Reading a minibinder interface on a bacterial response regulator

A phenylalanine on a loop of the target offers its aromatic ring to the binder, beside a stretch rich in histidine and arginine. The target is a two-component response regulator from Sphingomonadales, possibly a single domain of it. All structures here are computed, and every effect on binding comes from calculation rather than experiment.

Target sequence: MGRVYAKPVLGMMLPMEEGEPAPLPRTIRAGPALLDMFHRDARVDARWLGLHPREFAVLWHLAERAGEPVTRRQLLRHVWRLDFDPLTNRVAVAVCRIRACLRAAGVDGLIATIPDRGYLLRVANEALDSPECLRNDAA

The starting minibinder has 71 residues and meets the target with two helices: MSERERKELKEHILRKIEQVEEEFERDPEPNSEFYEAEFNGLLKVVLPFLPEEDRKEILKKWEEVKRKMRQ

In silico complex, binder last:
């Protein structure tokens, strides 16, 4: 039997996220993909990836921490809301499915597996975005 | 929001309902309360941008899926 994770108890749960920024949906650009919290999906060009609920949540969490490894335990806690390890491969399965959706849209290599550390969403062209890179970034 | 954008949003939401059902069916330890809380949160944000008839259609489909998840 799993643990009781924090229940939404009125008055106790205060992640005070304001109700509605009416003018703009929140987005994060992750290389060629645009993650969209309003639509709870990501798109490449004009094509929605069709991410399932937990797949989007995983991708969003990685994108919020782009360039930083995010551990399996962090993903379990933040996406599945589990304070314990259920000993399943659900995180790996979600990442695999995200990668498949990205690959179908022509995006490869956006999420790295970091041995013993978890997963990392690459910042687009990290080495190529550097001012000393050979690519002409003036355009 | 244009009429085209509203139509696309509606179709997107209906597809998301199907995706919730698909994910629930694949879940080895399904918890309908989790899926309901997540999707209700999405609906709270997106439904105000849609006409009442579209909101009713979406909610009707969502109630059907919730009923299936609770059985």

That phenylalanine is the target's Phe38. Each variant is compared with the template, the best design so far, and substitutions always refer to the binder.

What does Q19M do in the first helix? Result: predicted binding is essentially unchanged, and the template stays. The binder's Gln19 hydrogen-bonds to the backbone of target Gly50 and rests against His52. Methionine has similar reach without the amide, but the variant cannot be placed reliably, so its contacts are unknown.

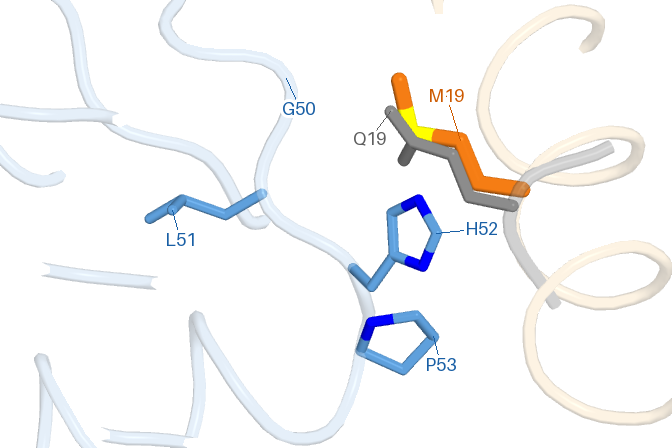
Q19M near target Gly50, Leu51 and His52, with the old side chain gray, the new one orange and target residues blue. Each close-up shows one of several predicted models, with close polar atoms joined by dashes; a bond that most other predictions lack is treated as absent in the text.

How does Q19V fare together with E38W, in the second helix? Result: the pair is predicted to impair binding and is dropped. Valine cannot make glutamine's hydrogen bond, and tryptophan cannot replace the salt bridge from binder Glu38 to target Arg81. Either could matter, and the binding geometry is uncertain.

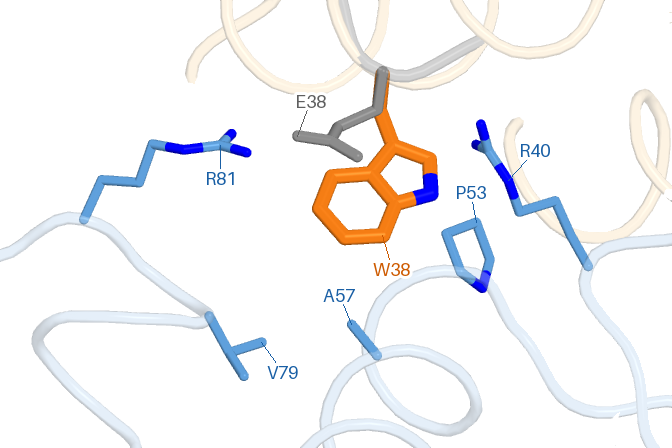
E38W, overlaid on the template's pose, near target Pro53, Val79 and Arg81.

What follows from Q19E with E23A? Result: a predicted loss, so neither is kept. Glutamate lacks the amide that can donate a hydrogen bond to target Gly50. Alanine removes the binder side chain that lies against target His52 and Arg54 and bonds to the latter's backbone. No dependable pose emerges, and the two effects cannot be separated.

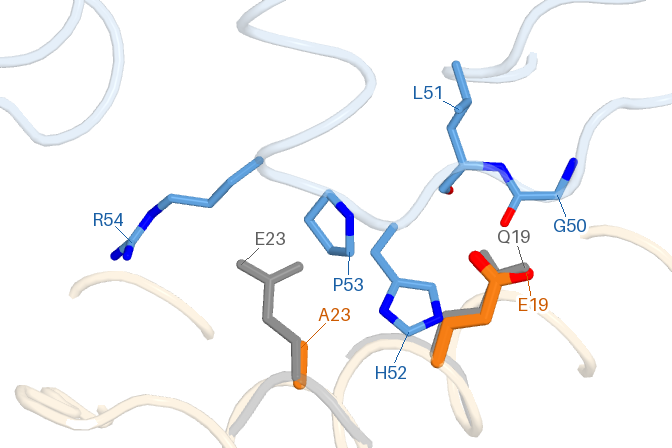
E23A and Q19E, overlaid on the template's pose, near target Gly50, His52 and Arg54.

What about L9V and E22S, both in the first helix? Result: the modelled interface deteriorates, and the template stands. Binder Leu9 packs against target Phe38, while Glu22 hydrogen-bonds to target His52. The shorter replacements may fall short of these partners, though the variant's placement is too uncertain to tell.

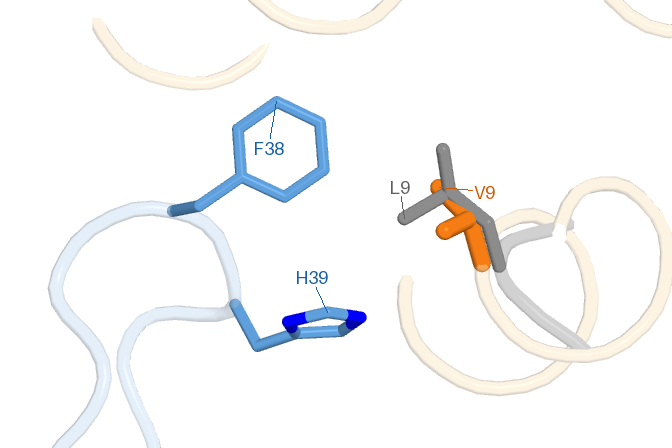
L9V, overlaid on the template's pose, near target Phe38 and His39.

How does L9K behave on its own? Result: it is predicted to impair binding and is set aside. Again there is no trustworthy pose. A charged, flexible lysine is plausibly a poorer partner than leucine for the ring of target Phe38.

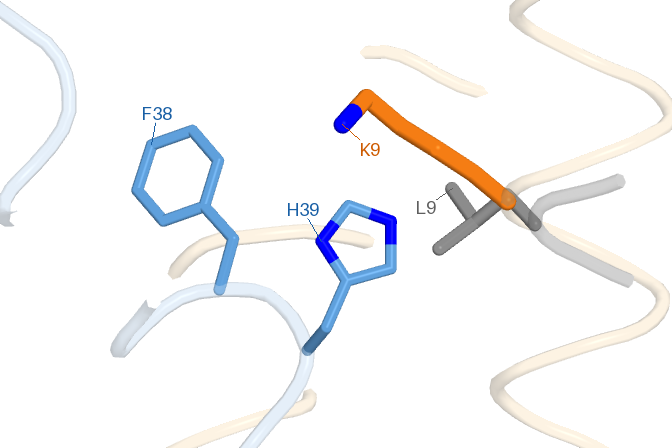
L9K near target Phe38 and His39.

What happens when E23D shortens an acidic side chain? Result: a predicted gain, and the variant becomes the template. Binder Asp23 gives up glutamate's contacts with target Arg54, keeps packing against His52 and now hydrogen-bonds to it. The shorter side chain seems to position its carboxylate well for the histidine. Elsewhere, binder Met1 leaves target Phe38.

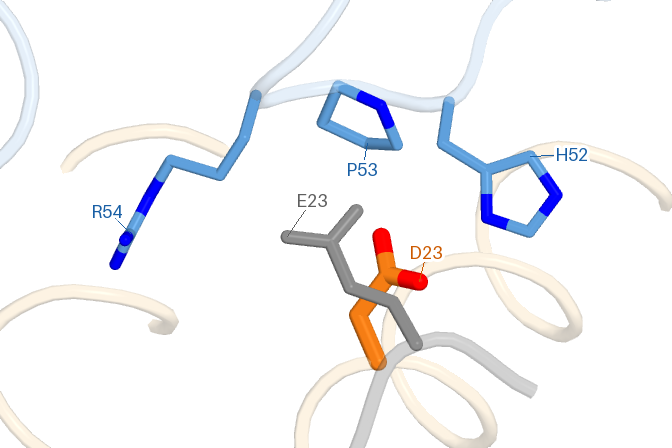
E23D near target His52, Pro53 and Arg54.

What does I13Q do in the first helix? Result: the modelled interface improves, and Gln13 is carried forward. The binder's isoleucine has no consistent target contact, and glutamine only grazes target Phe38. Binder His12 also loses its hydrogen bond to the backbone of target His39, so the contacts do not explain the gain.

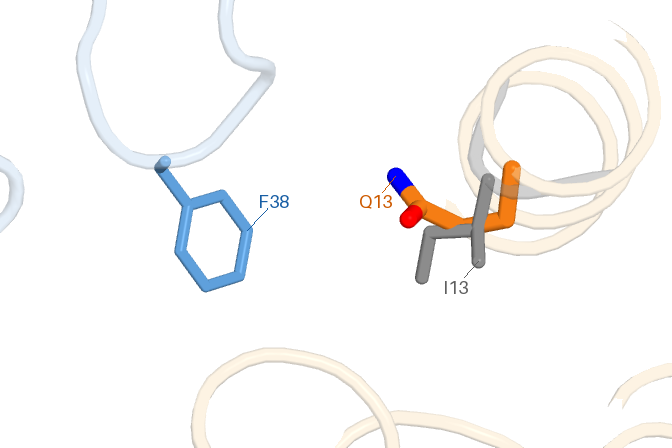
I13Q near target Phe38.

How does Q19L compare with this template? Result: a large predicted loss, and the binder keeps Gln19. Leucine cannot bond to target Gly50, and the variant has no reliable pose. Methionine also lacks that bond yet is tolerated in the starting design, so shape or flexibility may matter alongside polarity.

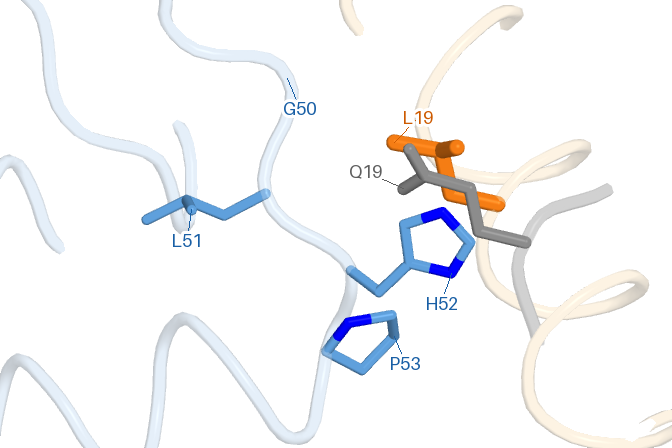
Q19L near target Gly50, Leu51 and His52.

What comes of F34Q with E38D in the second helix? Result: the pair is predicted to improve binding, and both enter the template. Beforehand, binder Phe34 only brushes target Trp80 and Arg81, and Glu38 now only brushes Arg54. Gln34 hydrogen-bonds to target Arg54 and the Trp80 backbone and lies against Arg81, with which Asp38 forms a salt bridge. Binder Tyr35 also gains a bond to Arg54, and Met1 returns to target Phe38. Polar partners appear to suit these arginines, though neither substitution can claim the credit alone.

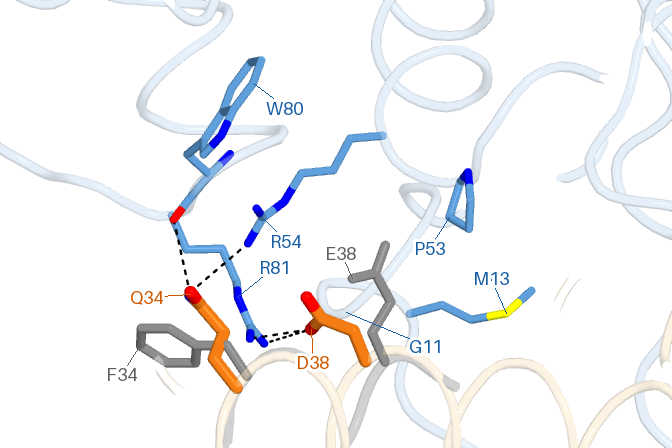
F34Q and E38D near target Arg54, Trp80 and Arg81.

What is the effect of R26Y in the first helix? Result: predicted binding holds about level, so the template is unchanged. Binder Arg26 sits near the like charge of target Arg97, whereas tyrosine makes no lasting contact. Binder Asp38 and Leu42 gain packing against target Leu10 and Val9, respectively. Relieving the repulsion is apparently not enough by itself.

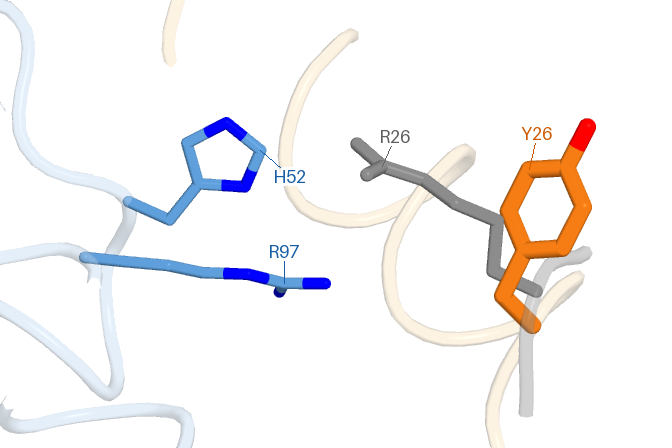
R26Y near target His52 and Arg97.

How do D38N and V45I fare in the second helix? Result: the modelled interface deteriorates, and both are discarded. Neutral Asn38 loses the salt bridge and merely skims target Arg54, Val79 and Arg81, while Ile45 packs against target Phe38 as valine does. The missing charge is the likelier cause, although the pair cannot prove it. A new salt bridge from binder Lys16 to target Asp41 does not compensate.

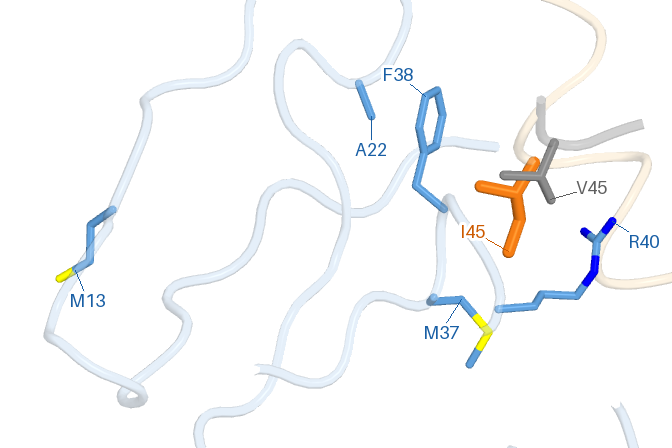
V45I near target Met37, Phe38 and Arg40.

What if Q34F is combined with L42V? Result: a predicted loss, leaving the template as it is. Binder Phe34 still lies against target Arg81 but lacks glutamine's hydrogen bonds to Arg54 and Trp80. Val42, like leucine, packs against target Arg40. The lost bonds may be responsible, but the second substitution and a shifted pose cloud the comparison.

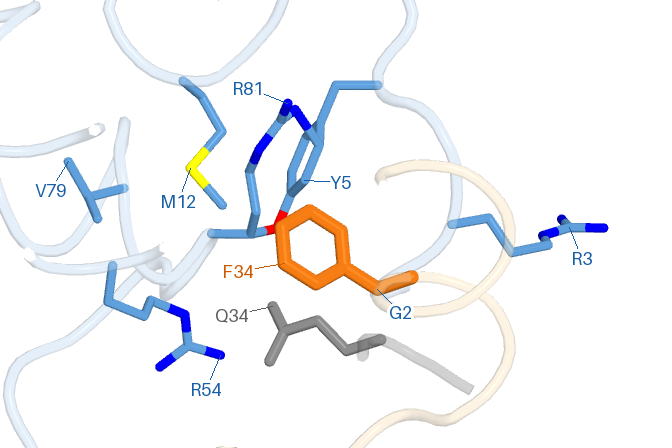
Q34F near target Arg54, Val79 and Arg81.

What do H12W and K44Y do, one on each helix? Result: they are predicted to impair binding severely and are not adopted. Binder His12 nestles among target His39, Asp41 and Trp48, hydrogen-bonding to Asp41. Tryptophan keeps those neighbours but bonds to the His39 backbone instead. Tyr44 just reaches target Pro8, where lysine has no steady contact. The binder shifts, and its Glu8 and Gln19 lose their bonds to target Trp48 and Gly50. The larger ring at position 12 may force this movement, though it is not tested alone.

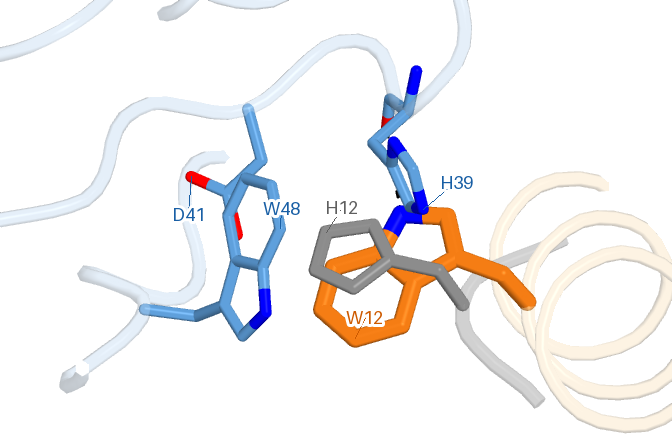
H12W near target His39, Asp41 and Trp48.

What does V46T change in the second helix? Result: no appreciable predicted difference, and valine stays. Binder Val46 makes only glancing contact with target Phe38, while the similarly sized threonine packs against it in a shifted pose. This position seems able to accommodate a hydroxyl group.

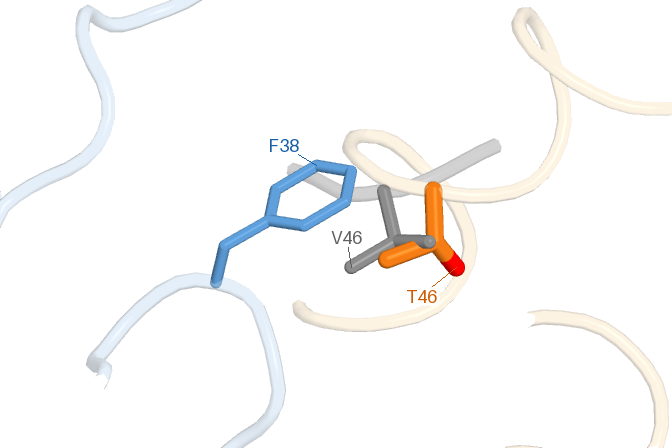
V46T near target Phe38.

How does D38H fare? Result: it is predicted to impair binding, so aspartate remains. Binder His38 forfeits the salt bridge to target Arg81 and only grazes Pro53, Arg54 and Ala57. The pose moves, and new bonds from binder His12 and Lys16 do not make up the difference. This single substitution supports the inference that the position needs a negative charge.

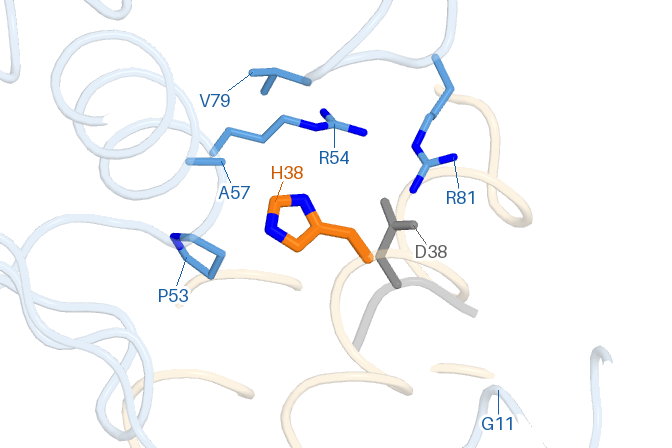
D38H near target Pro53, Arg54, Ala57 and Arg81.

What happens with K16R, which keeps a positive charge in the first helix? Result: the modelled interface deteriorates, and lysine is retained. Binder Lys16 packs against target Arg40 and hydrogen-bonds to the backbones of Arg40 and Leu51. Arginine keeps the Leu51 bond, packs against Asp41 and Pro53 and forms a salt bridge with Asp41, but leaves Arg40. Lysine's compact tip may be better suited to linking the two backbone sites.

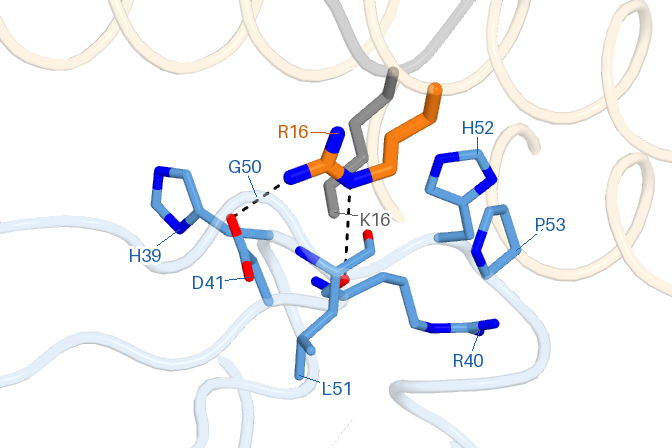
K16R near target Arg40, Asp41, Leu51 and Pro53.

What about V46R? Result: a predicted loss, and the template is kept. Arginine packs against target Phe38 more than valine does, so the contacts alone do not explain the outcome. Since threonine is tolerated, bulk or charge is a likelier problem than polarity.

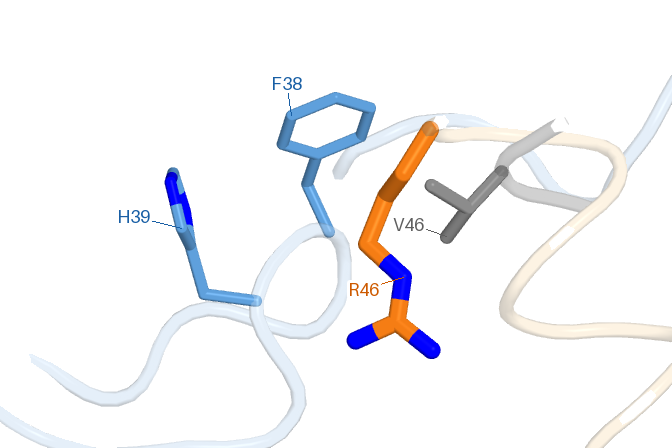
V46R near target Phe38 and His39.

What comes of pairing R26N with L42N? Result: the modelled interface improves, and both are adopted. Binder Asn26 has no regular target contact and removes the positive charge near target Arg97. Asn42 packs against target Arg40 as leucine does. Binder Val45 gains contact with target Leu14, while Met1 again leaves Phe38. Because R26Y removes the same charge without benefit, charge relief is probably not the whole explanation, and each substitution's share is unknown.

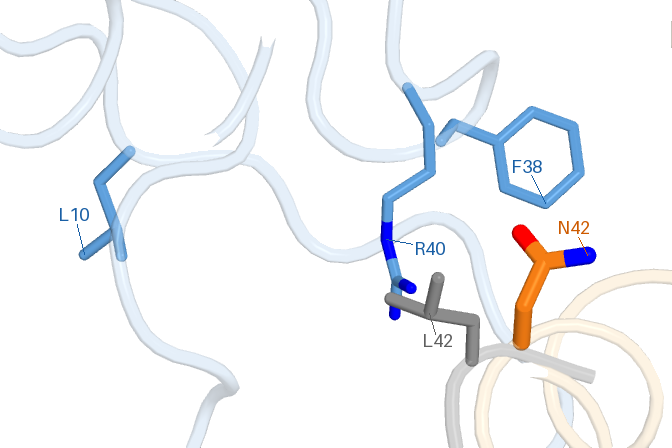
L42N near target Leu10, Phe38 and Arg40.

This variant is the best overall. It carries I13Q, E23D, R26N, F34Q, E38D and L42N, has a confidently modelled interface, and is predicted to bind far better than the starting design.

Final sequence: MSERERKELKEHQLRKIEQVEEDFENDPEPNSEQYEADFNGNLKVVLPFLPEEDRKEILKKWEEVKRKMRQ

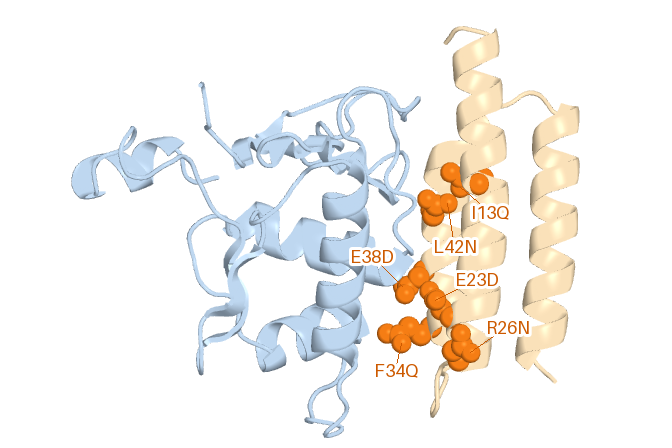
The final complex, with the target pale blue, the binder pale orange and side chains that differ from the start as orange spheres.

The predictions favor a binder that surrounds target Phe38 with nonpolar side chains, here Leu9, Val45, Val46 and Phe49. They disfavor lysine at position 9 and arginine at 46. Along the first helix they favor polar residues of the right reach: His12 for target Asp41, Lys16 for the Arg40 and Leu51 backbones, Gln19 for the Gly50 backbone and Asp23 for His52. Arginine at 16 and leucine at 19 are best avoided, as perhaps is tryptophan at 12.

Around the target's arginines, the predictions favor acidic and polar partners. Binder Asp38 pairs with Arg81, which Gln34 lies against, while Asp27 and Tyr35 engage Arg54 and Asn42 rests on Arg40. The models favor keeping the negative charge at binder position 38, and they show that an added contact elsewhere need not repay the loss of a well-placed one.